Mutations in a minibinder directed at an Adhaeribacter nucleoside-triphosphatase

The target was a nucleoside-triphosphatase from Adhaeribacter, or possibly a single domain of it.

Target sequence: MAKIFLITGPTQSRKTTRLTHWCSGRTDVGGLLSPIVFEKRCFQNIRTQEWQAMEADLDETEVQQVGRYTFSEKTFAWANKILLQASRLPELKWLVIDEIGPLELQGKGLNPALENIFADLPDHLNLILVIREKICESVLEIYDLKRYSVALFDYPES

Starting minibinder: MSEEERELDEEFERIKEEVQEAAQGSKLPSEEFASRFLSIVFEYYKLRGQAKYNPGLSEEERRSFYEQRKALLEELRELLREVRRRKRRQ

In silico complex, binder last:
Amino acid sequence: MAKIFLITGPTQSRKTTRLTHWCSGRTDVGGLLSPIVFEKRCFQNIRTQEWQAMEADLDETEVQQVGRYTFSEKTFAWANKILLQASRLPELKWLVIDEIGPLELQGKGLNPALENIFADLPDHLNLILVIREKICESVLEIYDLKRYSVALFDYPES
Amino acid sequence: MSEEERELDEEFERIKEEVQEAAQGSKLPSEEFASRFLSIVFEYYKLRGQAKYNPGLSEEERRSFYEQRKALLEELRELLREVRRRKRRQ
């Protein structure tokens, strides 16, 4: 049985929609989804359904510039906390991390949670990682994920 | 899955796409609309998932989940109308 399950490919909105559908109605899944809502990329907490937009509000000062985007440090701190807390819940079988992208390769974004989780991954927990196809190999290398059994996620019914 | 349930799910997906398309380029009060949108979508999928994966549901419970999904589709249609209405005022 694999430990790390990958969702990759070019169609972002279909990946999150299908994953949202698979997560719904399950009690053993935690972590983050990244829906696009009204042209805004968001993180959504699977367990509570609470959400926050990734881009900063106009009056927000704690921000991180990446290209033309201004990301909210507050939202990313919130997202990191959710991943860390979910990774330690003994009732969860699955932790979803949607999405790992270029920010994480730069040591930003969700990287603080990822480093912590991969440093001490619980035996009971399987990870579902949504990764942009073109950076997938780089992500596997940076976090040394091939030390685990890795497979593509096939949306199992159990 | 009954033909009725399949048709409902297909229509829900269609309206969901329409809401997002209608909102493109708008300056809606996005937190309010996004919260309603995400709540409707997640609750719909939760009811569908329970109907699919919970073998202990009675026929009455399955019917109730179907009727609740129909109500959520109508909420989504109302959201679509509201998005279009407010976009015209921009």

All structures and binding outcomes described here were computed rather than measured.

1. R48S was predicted to leave binding to the target essentially unchanged. Arg48, in the binder's second helix, had formed a hydrogen bond with the target's His21, and the much shorter serine did the same, suggesting that neither length nor positive charge was essential there. Nearby, the binder's Tyr45 gained contact with the target's Thr17, and its Tyr53 exchanged the target's Glu157 for Trp22. The starting design remained the template, the best design so far and the basis for the next trial.

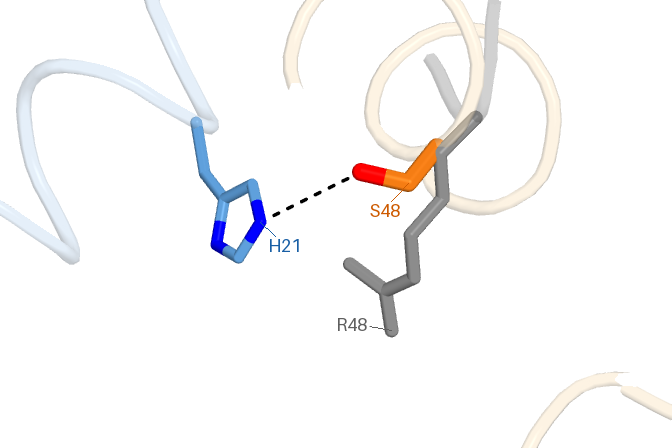
R48S beside the target's His21, with the old side chain in gray, the new one in orange and target residues in blue. Each close-up shows one of several predicted models, with close polar atoms joined by dashes; the discussion ignores those that don't recur across predictions.

2. With A23S, predicted binding suffered. Ala23, in the binder's first helix, had rested against Phe38 in a target loop, and the serine variant could not be docked with confidence. The added hydroxyl may have been too bulky or too polar for a position so close to the aromatic ring. The mutation was discarded.

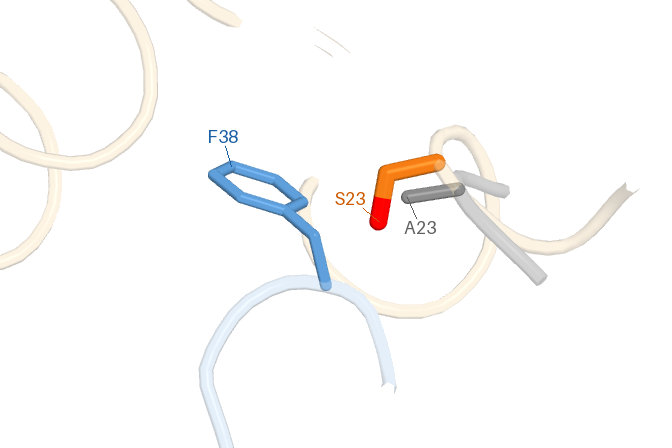
A23S and the target's Phe38.

3. Y53R made predicted binding stronger. Tyr53, in the second helix, had lain against the target's Glu157, whereas the arginine donated a hydrogen bond to the backbone of the target's Ser24 and lay along its Arg26. The binder's Phe42 and Lys46 also gained contact with the target's Ser24 and Gly25, respectively, although its Phe33 lost touch with the target's Phe38. Closer engagement of the Ser24 loop apparently outweighed the cost of bringing like charges together. This variant became the template.

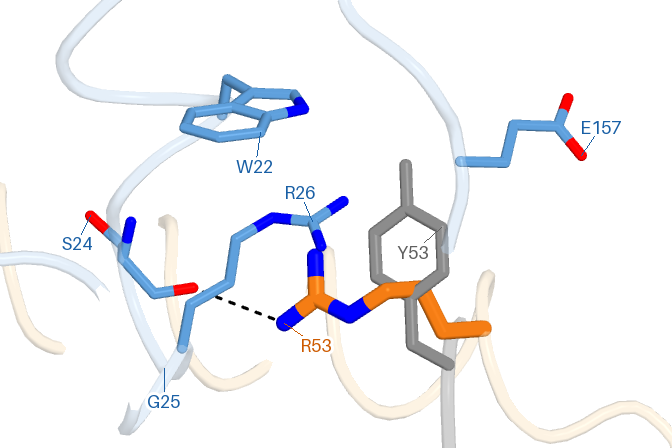
Y53R with the target's Trp22, Ser24, Gly25, Arg26 and Glu157.

4. The predicted affinity conferred by Q24D+F42V trailed far behind that of the template. Gln24, in the loop between the binder's first two helices, had contacted the target's Glu39, while Phe42, in the second helix, had spanned the target's Thr20, Ser24 and Gln49. No reliable complex was obtained for the variant. Aspartate could have been repelled by Glu39, and valine was probably too short to replace the ring, but their effects could not be separated. Neither was kept.

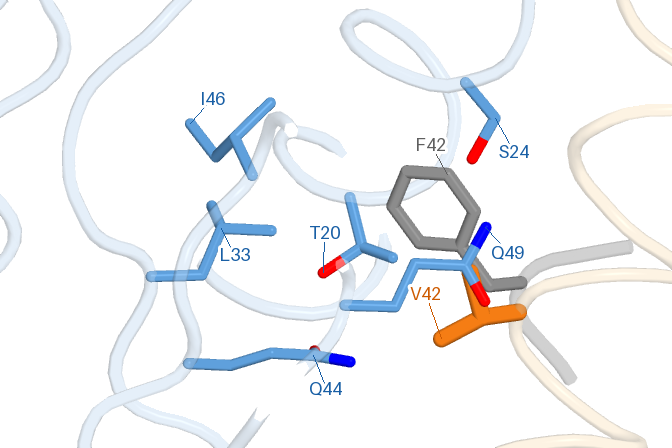
F42V with the target's Thr20, Ser24, Leu33, Gln44, Ile46 and Gln49.

5. L38M weakened predicted binding to the target. Leu38, in the second helix, had nestled against the target's Pro35, Val37 and Trp51, and methionine reached the same residues. Elsewhere, the binder's Phe33 regained the target's Phe38, but its Gln20 lost a hydrogen bond to that residue's backbone and its Lys46 left the target's Ser24. The branched, less flexible leucine may have fitted this hydrophobic patch more exactly, and it was retained.

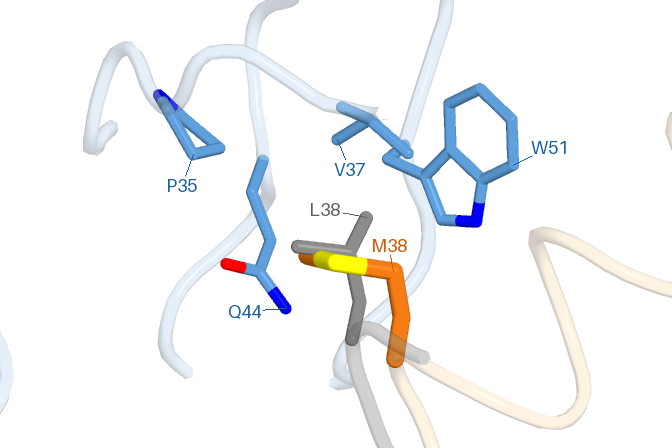
L38M with the target's Pro35, Val37, Gln44 and Trp51.

6. In the case of V19Y, predicted binding suffered badly. Val19, in the first helix, had provided a compact nonpolar surface for the target's Phe38. With tyrosine there, the placement of the binder became uncertain, plausibly because the large ring intruded on the space that Phe38 occupied. The template was unchanged.

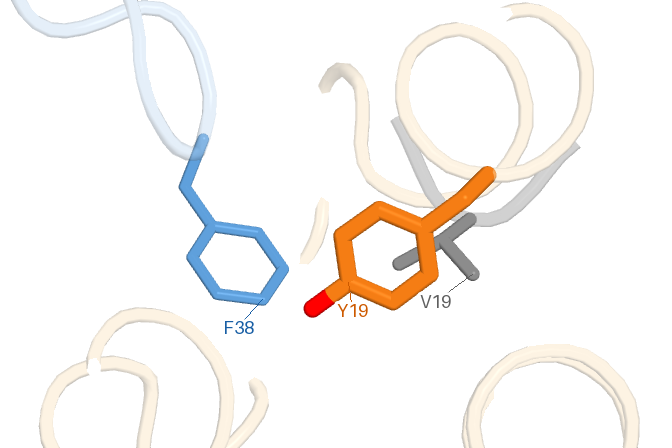
V19Y and the target's Phe38.

7. A34I+K46A made modelled binding stronger. Both positions lay in the second helix. In the template, Ala34 had touched only the target's Trp51, but isoleucine extended to Phe38 and Lys40 as well. Lys46 had contacted the target's Ser24 and Gly25, of which alanine kept only Ser24. The binder's Phe33 and Phe37 gained the target's Phe38 and Val37, respectively, while the binder's Gln20, Gln24 and Leu38 gave up contacts along the target's Pro35 to Glu39 stretch. Fuller hydrophobic packing between the target's aromatic rings was a plausible cause, though neither mutation was tested alone. Both entered the template.

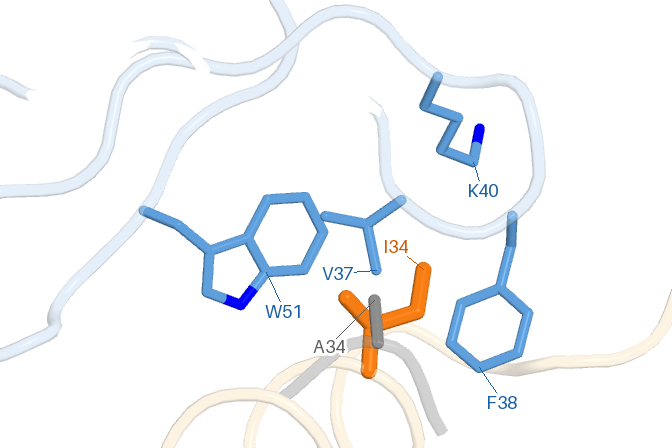
A34I with the target's Val37, Phe38, Lys40 and Trp51.

8. The computed affinity with F42N fell far below that of the template. The binder's Phe42 had covered the target's Thr20, Ser24, Ile46 and Gln49, and the asparagine variant found no convincing binding position. Although most of these partners were polar, the site seemed to need a broad ring against their carbon atoms, which a small amide could not supply. This reading also agreed with the earlier variant containing valine. Phenylalanine was kept.

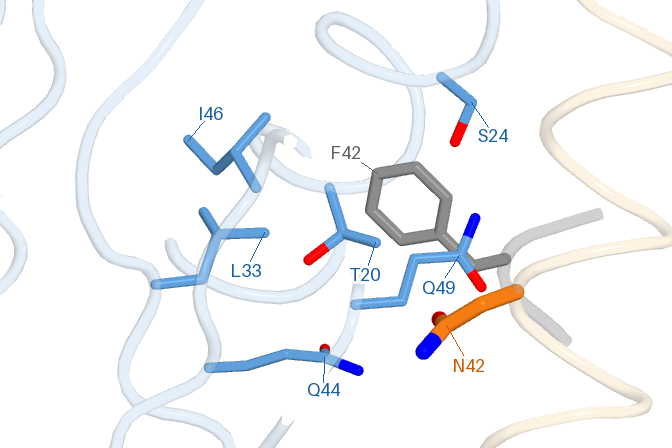
F42N with the target's Thr20, Ser24, Leu33, Gln44, Ile46 and Gln49.

9. A23L was predicted to weaken binding to the target. Like alanine, leucine at this first-helix position touched the target's Phe38, and its extra bulk brought no new partner. Since both a polar and a nonpolar enlargement had now fared worse, limited space seemed a likelier explanation than polarity alone. The mutation was not carried forward.

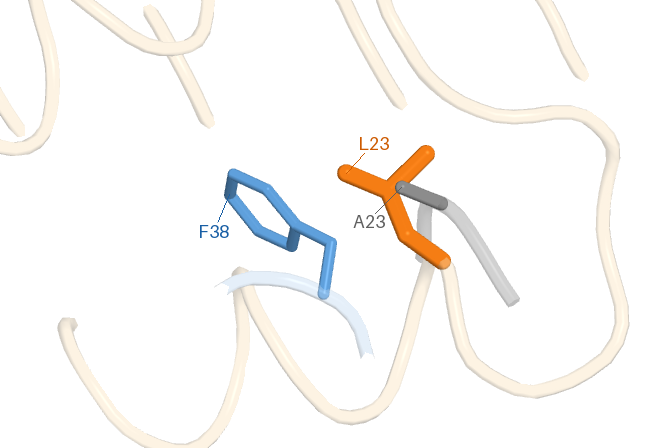
A23L and the target's Phe38.

10. With L38Q, modelled binding deteriorated sharply. The binder's Leu38 had contacted the target's Val37 and Trp51; glutamine kept Val37 and formed a hydrogen bond with the target's Gln44, but lost the tryptophan. The binder's Ile34 also gained the target's Val37, while its Gln20 no longer leaned on the target's Phe38. The new hydrogen bond apparently could not repay the cost of putting an amide in a hydrophobic patch, and leucine stayed.

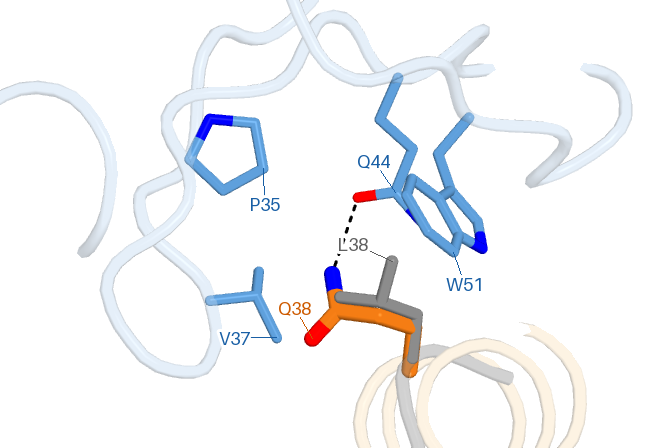
L38Q with the target's Pro35, Val37, Gln44 and Trp51.

11. F42Y made little difference to predicted binding. Tyrosine preserved the contacts of the binder's Phe42 with the target's Ser24 and Gln49, gave up those with Thr20 and Ile46, and added a hydrogen bond to the backbone of Gly25. The binder's Glu31 also no longer sat close to the like-charged Asp57 of the target. These changes may have roughly cancelled, and the contrast with asparagine suggested that the aromatic ring was what mattered. The template kept Phe42.

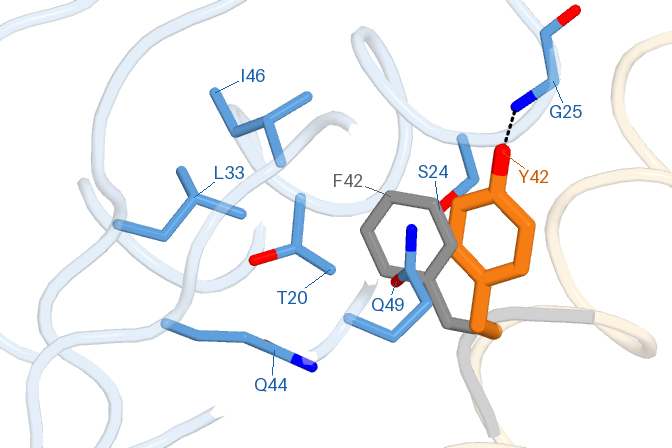
F42Y with the target's Thr20, Ser24, Gly25, Leu33, Gln44, Ile46 and Gln49.

12. The expected affinity conferred by A46H trailed that of the template. The binder's Ala46 had sat against the target's Ser24, whereas histidine met Gly25 instead. The binder's Arg53 gained a hydrogen bond to the backbone of the target's Trp22, but Phe42, one helical turn from the mutation, lost the target's Thr20 and Ser24. The imidazole ring may have propped this part of the helix away from the surface. Alanine was retained.

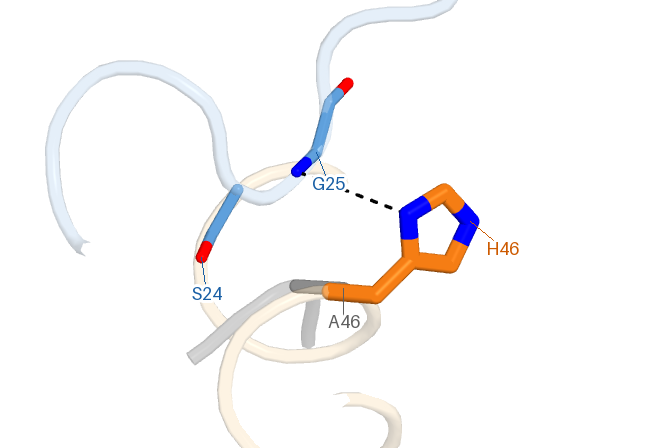
A46H with the target's Ser24 and Gly25.

13. L38S greatly weakened predicted binding to the target. Where the binder's leucine had bridged the target's Val37 and Trp51, the serine variant yielded no trustworthy arrangement of the two proteins. Being both short and polar, serine presumably left the patch uncovered. The milder loss with methionine and the large loss with glutamine likewise pointed to a need for hydrophobic bulk. The mutation was set aside.

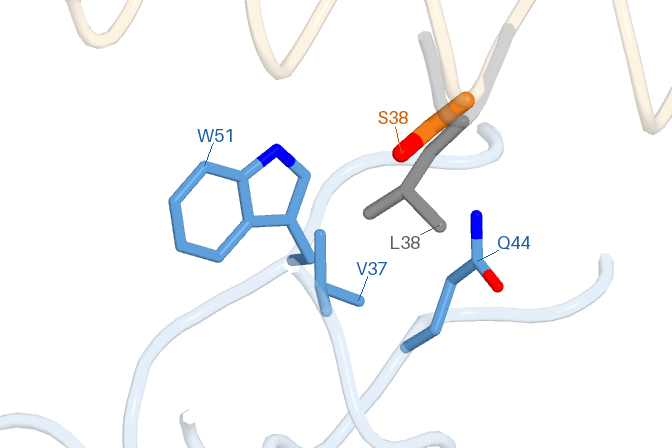
L38S with the target's Val37, Gln44 and Trp51.

14. In the case of P29I+A46Y, computed binding suffered. Isoleucine in the binder's loop touched the target's Phe38, as Pro29 had. Tyrosine at position 46 met the target's Gly25 in place of Ser24, and the binder's Gln50 gained a hydrogen bond to the Gly25 backbone. As with histidine, the binder's Phe42 lost the target's Thr20 and Ser24. This recurrence suggested that a ring at position 46 disturbed the neighbouring packing, although removal of the rigid proline could also have contributed. Neither mutation was adopted.

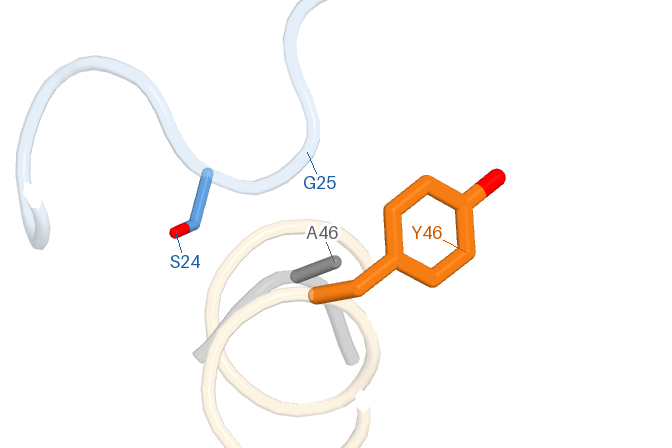
A46Y with the target's Ser24 and Gly25.

15. Y45R+Q50R made predicted binding much weaker. Tyr45, in the second helix, had lain across the target's Thr20 and His21; arginine stayed against His21 and hydrogen-bonded to it, but lost Thr20. Further along the helix, Arg50 only grazed the target's Gly25, as Gln50 had, and the binder's Leu28 gained contact with the target's Lys40. Loss of the flat aromatic surface was one possible cause and added positive charge near the target's Arg26 another, but the trial could not distinguish them. The template was unchanged.

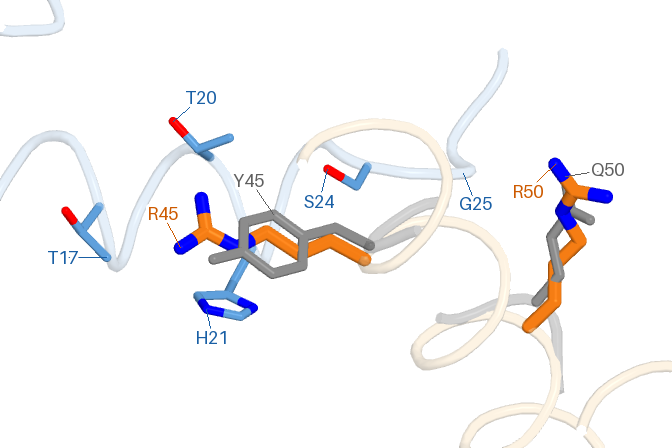
Y45R+Q50R with the target's Thr17, Thr20, His21, Ser24 and Gly25.

16. The predicted affinity conferred by E31K exceeded that of the template. Glu31, near the start of the second helix, had rested on the target's Trp51 with its carboxylate close to the target's Asp57. Lysine kept the tryptophan contact and formed a hydrogen bond with the target's Gln52, while the binder's Leu28 gained the target's Lys40. Reversing the charge probably helped by relieving repulsion without sacrificing packing. This variant became the template.

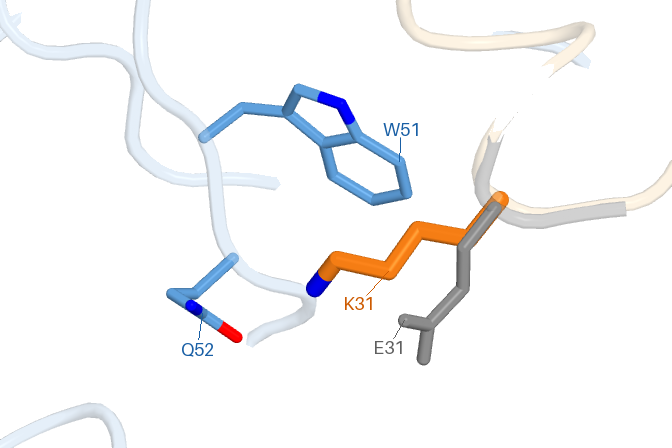
E31K with the target's Trp51 and Gln52.

17. A23G strengthened predicted binding to the target. The binder's Ala23 had pressed against the target's Phe38, which glycine scarcely reached. The binder's Gln20 recovered its hydrogen bond to the backbone of the target's Ile36, its Gln24 returned to the target's Glu39, and its Lys31 formed a salt bridge with the target's Asp57. In exchange, the binder's Gln20 and Phe37 lost packing against the target's Phe38, and its Leu28 left the target's Lys40. Glycine usually destabilizes a helix, but here removing the methyl group may have let the target loop settle more favorably, consistent with the poorer results for serine and leucine. The mutation was kept.

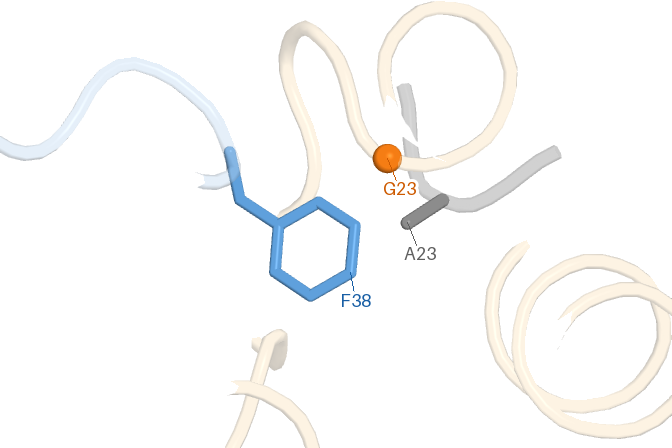
A23G and the target's Phe38.

The best design overall carried A23G+E31K+A34I+K46A+Y53R. Its predicted binding was far better than that of the starting design, and its interface was modelled with confidence.

Final sequence: MSEEERELDEEFERIKEEVQEAGQGSKLPSKEFISRFLSIVFEYYALRGQAKRNPGLSEEERRSFYEQRKALLEELRELLREVRRRKRRQ

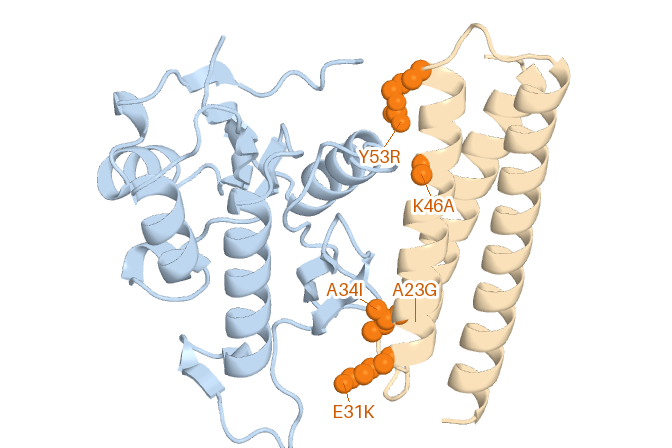
The whole final complex, with the target in pale blue, the binder in pale orange and the side chains that differ from the start as orange spheres.

Taken together, the predictions favored a binder that covered two regions of this target. The first comprised the target's Pro35 to Lys40 loop and Trp51. There the binder was best served by leucine at position 38, compact valine at 19 and glycine at 23, with isoleucine at 34 favored as part of a pair with alanine at 46. Lysine at 31 complemented the target's Asp57. Around this core, the binder's Gln20 hydrogen-bonded to the target loop's backbone, its Gly25 to the target's Glu39 and its Ser35 to the target's Trp51, although these bonds were not tested by mutation.

The second region ran from the target's Thr20 to Arg26 and included its Ile46 and Gln49. The predictions there favored an aromatic ring, phenylalanine or tyrosine, at binder position 42, a small residue at 46 and arginine at 53. Tyrosine at 45 appeared worth keeping, though it was replaced only in a double mutant, while position 48 accepted either arginine or serine. The models disfavored enlarging binder positions 19 and 23, an acidic residue at 31, polar residues at 38, a small side chain at 42 and a ring at 46. A new hydrogen bond was generally not expected to make up for lost hydrophobic packing.